The target is a Knr4/Smi1-like domain-containing protein from Listeria. The site spans helices, strands and a loop, mixing acidic side chains with aromatic rings and a run of asparagines.

Target sequence: MTEIMDKVLNELKSKYKPDTPIELNVVDGVPCNAICEYKSASTRDDLQLLEHYLGRTIPNDYKMFLNSYNGASILATYEDGMVIKSEGLEIFDVENAIDNSKNLDLESNYIAVGIFLDDYWVVSDLDKNCICICEYGEMTELNIRFEQFVDKFMKTSRHAFWQD

The binder is a 121-residue nanobody that starts as: QWQLVESGGGLVQAGGSLRLSCTASGFSVRRYMMAWYRQTAGNEREWVAFINRRGRIKYAKSVKGRFTISRDNAKNTVYLQMNSLKPEDTAVYYCATLRRDDGGFLIEDYWGQGTPVTVSS

Here is the predicted structure of the unmutated complex.
Amino acid sequence: MTEIMDKVLNELKSKYKPDTPIELNVVDGVPCNAICEYKSASTRDDLQLLEHYLGRTIPNDYKMFLNSYNGASILATYEDGMVIKSEGLEIFDVENAIDNSKNLDLESNYIAVGIFLDDYWVVSDLDKNCICICEYGEMTELNIRFEQFVDKFMKTSRHAFWQD
Amino acid sequence: QWQLVESGGGLVQAGGSLRLSCTASGFSVRRYMMAWYRQTAGNEREWVAFINRRGRIKYAKSVKGRFTISRDNAKNTVYLQMNSLKPEDTAVYYCATLRRDDGGFLIEDYWGQGTPVTVSS
Repeated sequence: MTEIMDKVLNELKSKYKPDTPIELNVVDGVPCNAICEYKSASTRDDLQLLEHYLGRTIPNDYKMFLNSYNGASILATYEDGMVIKSEGLEIFDVENAIDNSKNLDLESNYIAVGIFLDDYWVVSDLDKNCICICEYGEMTELNIRFEQFVDKFMKTSRHAFWQD
Repeated sequence: QWQLVESGGGLVQAGGSLRLSCTASGFSVRRYMMAWYRQTAGNEREWVAFINRRGRIKYAKSVKGRFTISRDNAKNTVYLQMNSLKPEDTAVYYCATLRRDDGGFLIEDYWGQGTPVTVSS
């Protein structure tokens, strides 16, 4: 059920330590340095705020992530002392998940959980328990859960695999 | 330091064309969404077009079909090809970098100094 999320969280903690750049070998050519950043765990009030906004519970794998990190930047480019967050996967904290869902005018069965490259919105379909990519109002359903999405993003070194 | 420098503006007759360039120094345009804005005296800056890092493009309704934004990352330059120019297109044209803040709002971090365009009737 959340077995993949356990592995994801352990890998983030052990391999992708905060403030320690690592080298990525990206498929499209030039190696780059990447870095992850993590926010503190969600409080009970944070999770209540999110579920109150939605009028329903969130999937267990997403809740498990938020219980470990209320927001994260995964594999952002680190170049010349700067973190280029848009080049990594941003997983929103609860307040930003709500704000971004409102700004996208999402129906209540969706929650924006993250963004990649400033215009690939990572959206959870709460009815189907799967991830969609939202681009300028167009939804692409991936038929994978949140934990599978994050795992695949990490394993493919931030490849936009939904474009394959 | 980090700069954007626009060029290519000038005087042109209605129906004519101009190509604006925006060249960056000190940073790489490929890492940013890039946009063109324009401003007439006494008015707020008006968005004209943007191009994101993957080449996706949007235009303001007033210029769609007449203007073309493009980028050449190897030359660290963004272009605005302006065709079928009208007197209403008279303005100072600016390029800017864009990013999204945590709430999803677009933020302009760097601006050029502008290049004036005058379209005579």

Numbering runs sequentially along each chain, with no antibody scheme. All structures and binding effects here are computed, and only experiments could confirm them.

In the starting model, the binder's CDR1 loop reaches the target's Glu79 and Glu87. CDR2 lies against target residues Leu117 to Tyr120, along with Glu135 and Tyr136, and CDR3 meets the target's Trp121, Asn100 and Asn103. Each step alters the incumbent, the best design so far, and is judged against it.

The first step changes valine 29 to isoleucine and glutamate 108 to lysine, and the computed binding call is a large loss. Neither binder residue has a steady partner on the target, yet the variant has no reliable pose. The contacts do not explain this, and both changes are dropped.

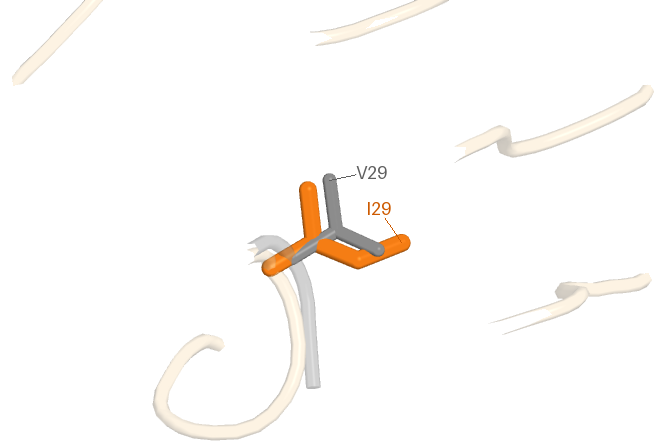
Valine 29 to isoleucine, overlaid on the earlier pose with the old side chain gray and the new orange; target residues, blue in other close-ups, are too distant to draw. Dashes in these pictures mark polar contacts in a single prediction; a bond that most other predictions lack is treated as absent in the text.

The predicted effect of changing asparagine 52 to arginine is strongly detrimental. The binder's Asn52, in CDR2, hydrogen-bonds to the target's Asp119, whereas the arginine variant cannot be placed with confidence. A positive charge beside an aspartate sounds attractive, but arginine is probably too long for a spot that a short amide already spans.

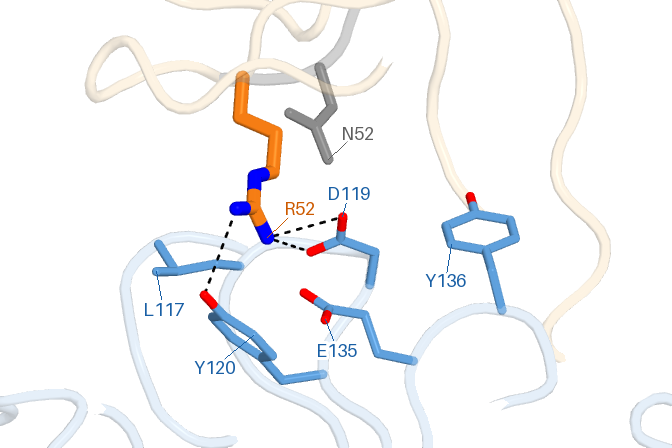
Asparagine 52 to arginine, with the target's Leu117, Asp119, Tyr120, Glu135 and Tyr136.

If arginine 31 is changed to glycine, the nanobody is expected to bind far worse. This CDR1 arginine forms salt bridges with the target's Glu79 and Glu87 and rests against its Ile84. Glycine offers neither charge nor packing surface, which likely explains why no convincing complex emerges.

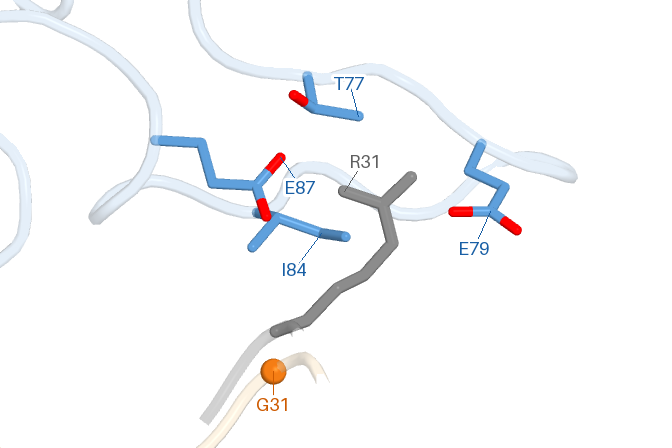
Arginine 31 to glycine, with the target's Thr77, Glu79, Ile84 and Glu87.

With glycine 104 changed to alanine, predicted binding worsens sharply. The binder's Gly104, in CDR3, only grazes the target's Asn100 and Trp121, but adding a methyl group leaves the docking uncertain. There may be no room for a side chain, or the loop may need a backbone shape that glycine adopts most easily.

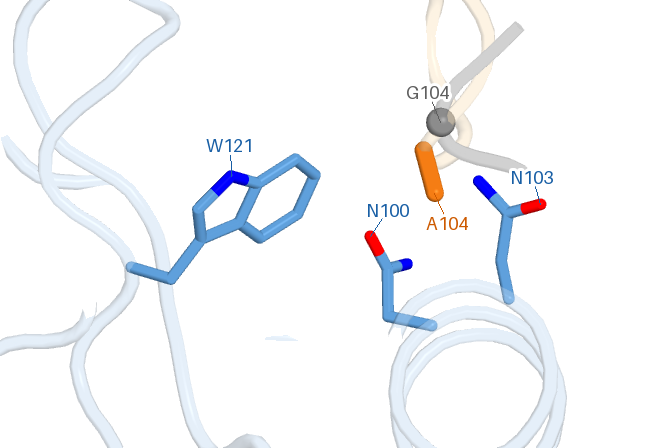
Glycine 104 to alanine, with the target's Asn100, Asn103 and Trp121.

The computed call for glycine 104 to threonine is a large loss. Threonine's hydroxyl could in principle turn the light touch on the target's Asn100 into a hydrogen bond, but no dependable pose appears. Its branched side chain would presumably aggravate any crowding or backbone strain.

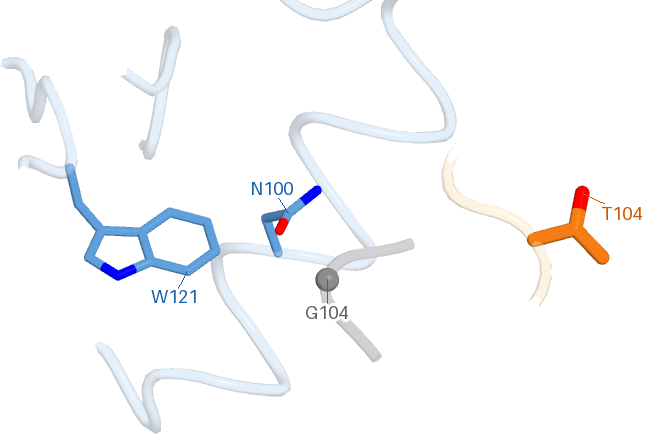
Glycine 104 to threonine, overlaid on the earlier pose beside the target's Asn100 and Trp121.

The modelled effect of arginine 31 to tyrosine together with arginine 54 to methionine is severely detrimental. Besides giving up the salt bridges of its Arg31, the binder loses Arg54, which lies against the target's Leu117 and Tyr120 and hydrogen-bonds to the latter. The variant has no clear placement. Shedding positive charge at an acidic site is a plausible cause, though this step cannot divide the blame.

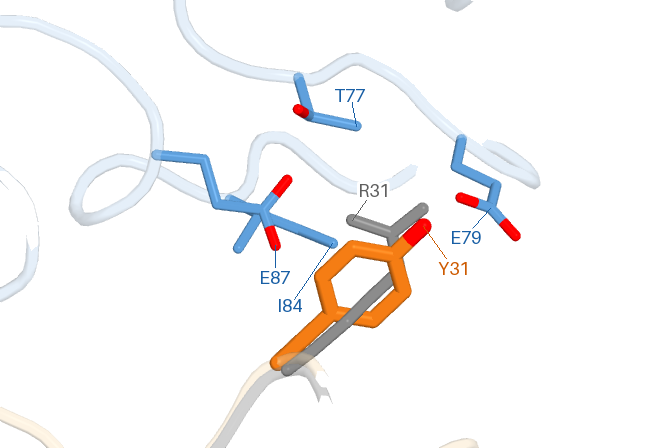
Arginine 31 to tyrosine, overlaid on the earlier pose with the target's Thr77, Glu79, Ile84 and Glu87.

If tyrosine 32 is changed to histidine and glycine 103 to aspartate, the nanobody is predicted to bind much worse. The binder's Tyr32 has no lasting target contact, while the backbone of its Gly103 hydrogen-bonds to the target's Asn103. Afterward the pose is unresolved. The new aspartate might repel the target's nearby Asp99, but the histidine could also be responsible.

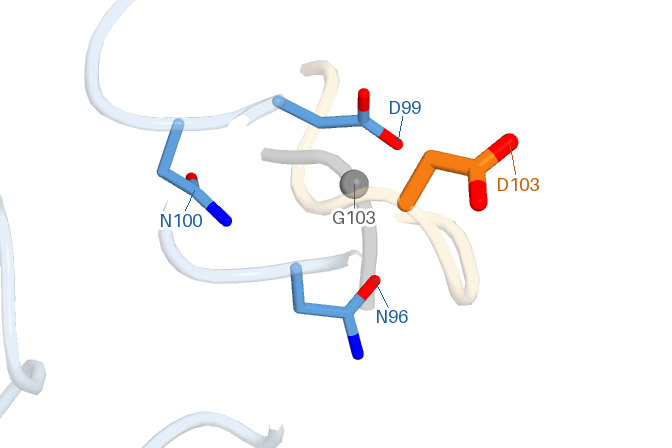
Glycine 103 to aspartate, with the target's Asn96, Asp99 and Asn100.

With arginine 31 to tyrosine as the only change, modelled binding worsens. In place of the old salt bridges, the ring lies against the target's Glu79, Asp80, Met82 and Ile84, and the tyrosine hydrogen-bonds to Asp80. The whole binder shifts, pairing its Arg30 with the target's Glu79 and Asp80, and its Arg53 with Glu79.

That shift costs CDR2 some of its hold. The binder's Asn52 lets go of the target's Asp119, and its Arg53 loses a hydrogen bond to the target's Ser86 and a salt bridge to Asp118. The new contacts apparently do not repay those losses, and the starting design remains the incumbent.

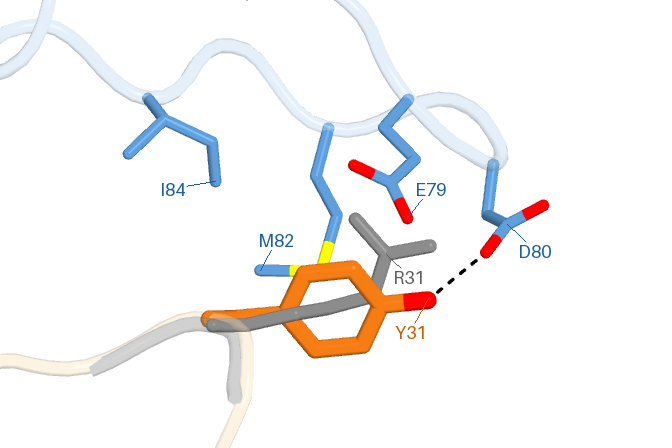
Arginine 31 to tyrosine, with the old binder laid onto the new pose beside the target's Glu79, Asp80, Met82 and Ile84.

The predicted call for arginine 56 to glycine plus glycine 103 to phenylalanine is a loss. The binder's Arg56, in CDR2, forms a salt bridge with the target's Glu135 and leans on its Tyr136, and glycine does neither. The new Phe103 keeps the backbone bond to the target's Asn103 and adds packing against its Asp99. The binder's Asn52 and Arg100 also settle against the target's Asp119 and Asp118, respectively. Emptying position 56 may outweigh these additions, but the changes are not tested apart, and neither is kept.

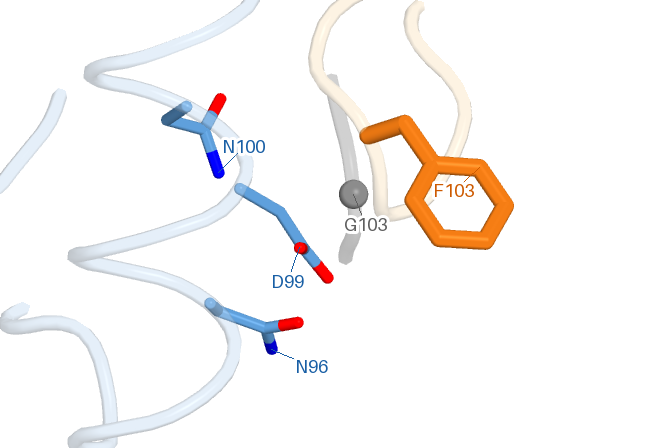
Glycine 103 to phenylalanine, with the target's Asn96, Asp99 and Asn100.

The computed effect of glycine 104 to leucine is strongly detrimental. Glycine's faint contact with the target's Asn100 and Trp121 gives way to an uncertain complex. Small, polar and bulky hydrophobic replacements have now all fared badly, suggesting that this position is best left without a side chain.

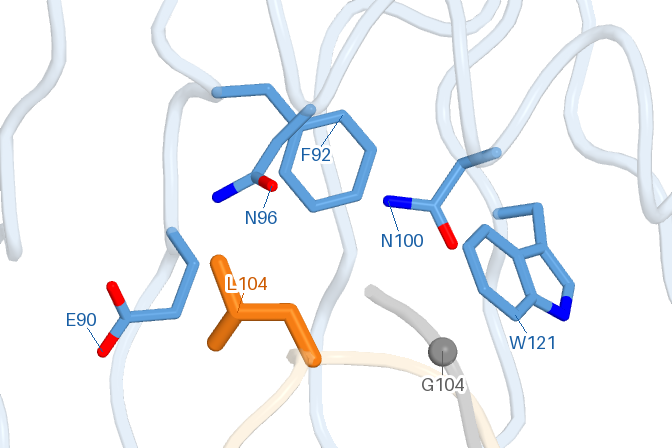
Glycine 104 to leucine, with the target's Glu90, Phe92, Asn96, Asn100 and Trp121.

If arginine 53 is changed to phenylalanine and glycine 103 to histidine, binding is expected to be far weaker. Phenylalanine cannot reproduce the arginine's hydrogen bond to the target's Ser86 or its salt bridge to the target's Asp118. With no trustworthy pose, the fate of the backbone bond from binder position 103 is unknown, and either change could be at fault.

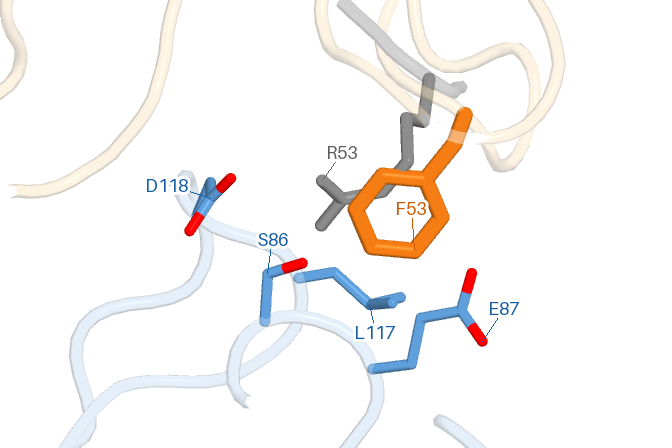
Arginine 53 to phenylalanine, with the target's Ser86, Glu87, Leu117 and Asp118.

With methionine 33 changed to aspartate, computed binding worsens greatly. The binder's Met33, in CDR1, sits against the target's Asp118. Aspartate would put one negative charge next to another, and that repulsion is a likely reason the variant finds no settled position.

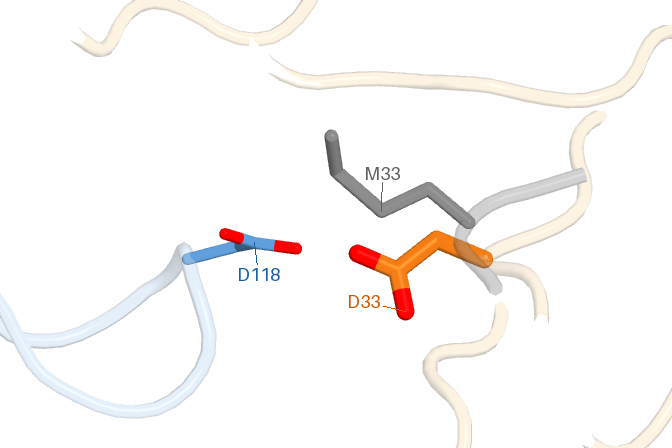
Methionine 33 to aspartate, with the target's Asp118.

The modelled call for arginine 53 to tyrosine with arginine 100 to tyrosine is a large loss. The binder again gives up the charge that pairs its Arg53 with the target's Asp118. It also loses Arg100 in CDR3, which hydrogen-bonds to the backbone of that same aspartate and rests on the target's Trp121. No credible pose remains, perhaps because both changes loosen the hold on one target loop.

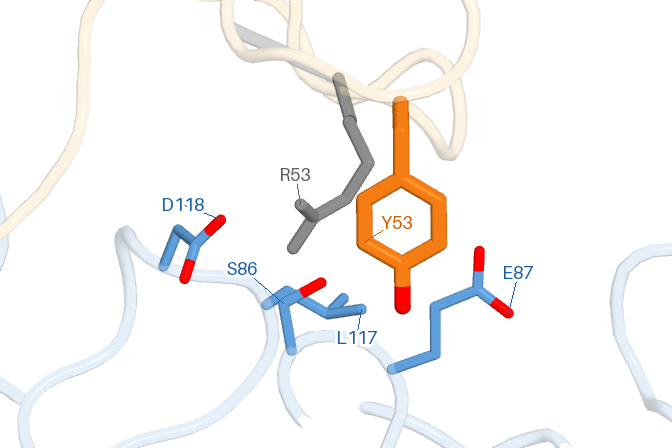
Arginine 53 to tyrosine, with the target's Ser86, Glu87, Leu117 and Asp118.

The predicted effect of arginine 54 to glycine with glycine 103 to isoleucine is heavily detrimental. One change removes the side chain covering the target's Leu117 and Tyr120, and the other adds a branched group where the binder's backbone meets the target's Asn103. The complex is too uncertain to show which matters more, and the incumbent is still the starting design.

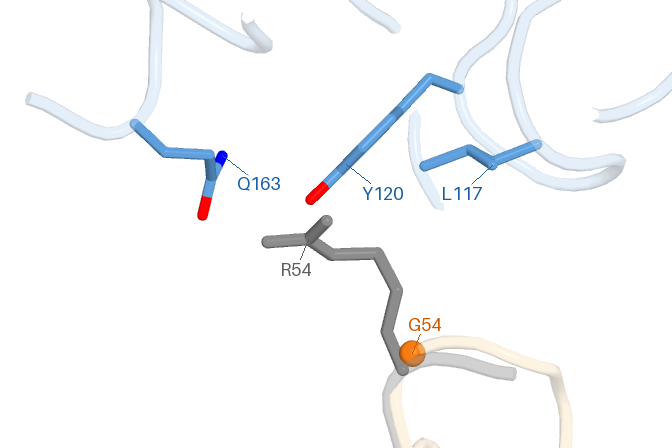
Arginine 54 to glycine, overlaid on the earlier pose with the target's Leu117, Tyr120 and Gln163.

If arginine 56 is changed to tyrosine and arginine 100 to tyrosine, the nanobody is predicted to bind better. The new Tyr56 keeps the packing against the target's Tyr136 but gives up the salt bridge to its Glu135. Likewise, the binder's Tyr100 stays on the target's Trp121 without the bond to the Asp118 backbone. Elsewhere, the binder's Arg54 gains a salt bridge to the target's Asp119, and its Lys58 leaves the target's Tyr136.

Each tyrosine sets a ring against a target ring, which may compensate for the lost polar contacts, though this step cannot credit either alone. Both carry forward in the new incumbent. Since tyrosine is tolerated at position 100 here, the earlier loss when it accompanied Tyr53 more likely arose at position 53.

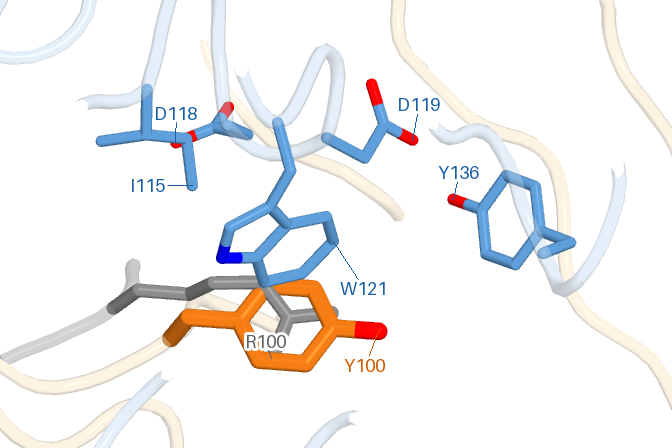
Arginine 100 to tyrosine, with the target's Ile115, Asp118, Asp119, Trp121 and Tyr136.

With arginine 54 changed to tyrosine, predicted binding worsens steeply. In the incumbent, this arginine forms salt bridges with the target's Asp119 and Glu135, and both touches and hydrogen-bonds to its Tyr120. The tyrosine variant cannot be docked reliably, probably because a neutral ring cannot stand in for a positive charge between acids. Arg54 stays.

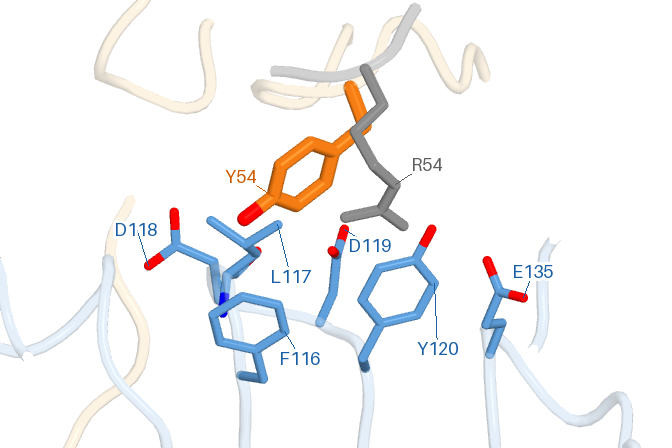
Arginine 54 to tyrosine, overlaid on the earlier pose with target residues including Leu117, Asp119, Tyr120 and Glu135.

The computed call for changing tyrosine 100 back to arginine is a gain. Where tyrosine only lies against the target's Trp121, arginine keeps that packing, restores the hydrogen bond to the target's Asp118 backbone and adds a salt bridge to its Asp119. The binder's framework residue Trp2 now meets the target's Met82, and the backbone of its Gly104 bonds to the target's Asn103. In exchange, the binder's Phe50 leaves the target's Tyr136, and its Arg54 loses the bridge to Asp119.

Arginine seems to suit this spot because it serves both the ring and the acidic loop. This variant, which retains Tyr56, becomes the incumbent.

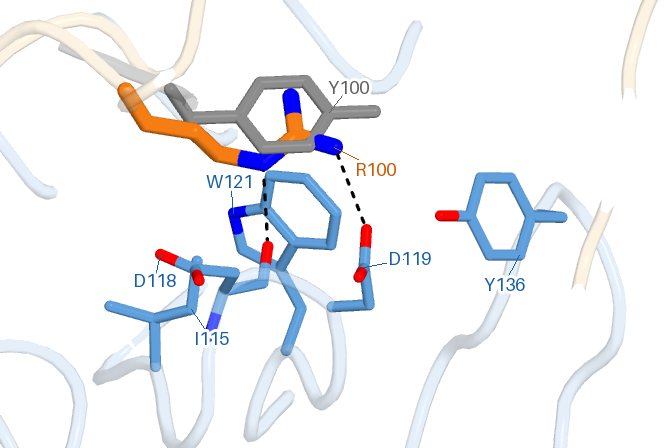
Tyrosine 100 to arginine, with the target's Ile115, Asp118, Asp119, Trp121 and Tyr136.

The modelled effect of methionine 33 to glutamate with tyrosine 56 to arginine is strongly detrimental. The changes bring an acid toward the target's Asp118 and take the ring away from its Tyr136, leaving no well-defined complex. The starting design has a clear pose with Arg56 and differs from this variant only at position 33, which points to the glutamate and echoes the aspartate result. Neither change is kept.

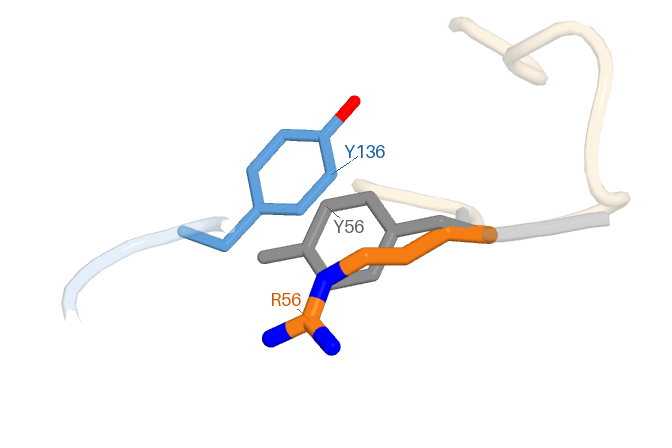
Tyrosine 56 to arginine, overlaid on the earlier pose with the target's Tyr136.

The best design overall is: QWQLVESGGGLVQAGGSLRLSCTASGFSVRRYMMAWYRQTAGNEREWVAFINRRGYIKYAKSVKGRFTISRDNAKNTVYLQMNSLKPEDTAVYYCATLRRDDGGFLIEDYWGQGTPVTVSS

It differs from the start only by arginine 56 to tyrosine, so that change accounts for its far better predicted binding. The modelled interface is moderately confident.

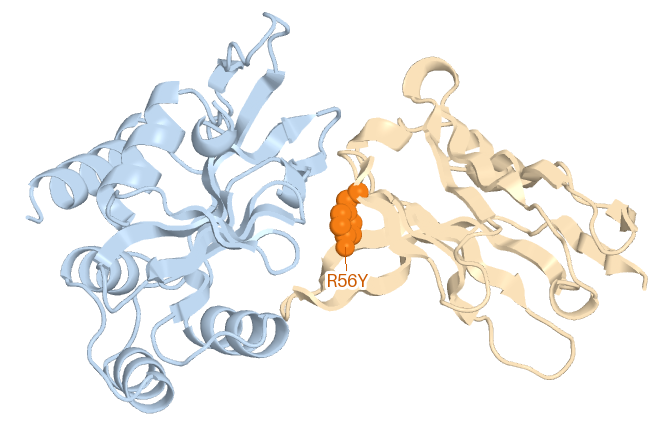
The final complex, with the target pale blue, the binder pale orange and the side chain from arginine 56 to tyrosine as orange spheres.

The predictions favor a binder that meets this target's acids with well-placed arginines. In the final model, the binder's Arg31 pairs with the target's Glu79 and Glu87, its Arg53 with Ser86 and Glu87, its Arg54 with Tyr120 and Glu135, and its Arg100 with Asp118, Asp119 and Trp121. The case for Arg53 rests on paired changes only. Arginine is not preferred everywhere: binder position 56 does better with tyrosine against the target's Tyr136, and position 52 with a short asparagine bonding to the target's Asp119.

They also favor a neutral methionine at binder position 33 and a CDR3 whose backbone runs along the target's Asn100 and Asn103, with glycine at 104 and, less certainly, at 103. The changes to avoid are an acid at position 33, a side chain at 104, a long arginine at 52, and trading the anchoring arginines for glycine or aromatic rings.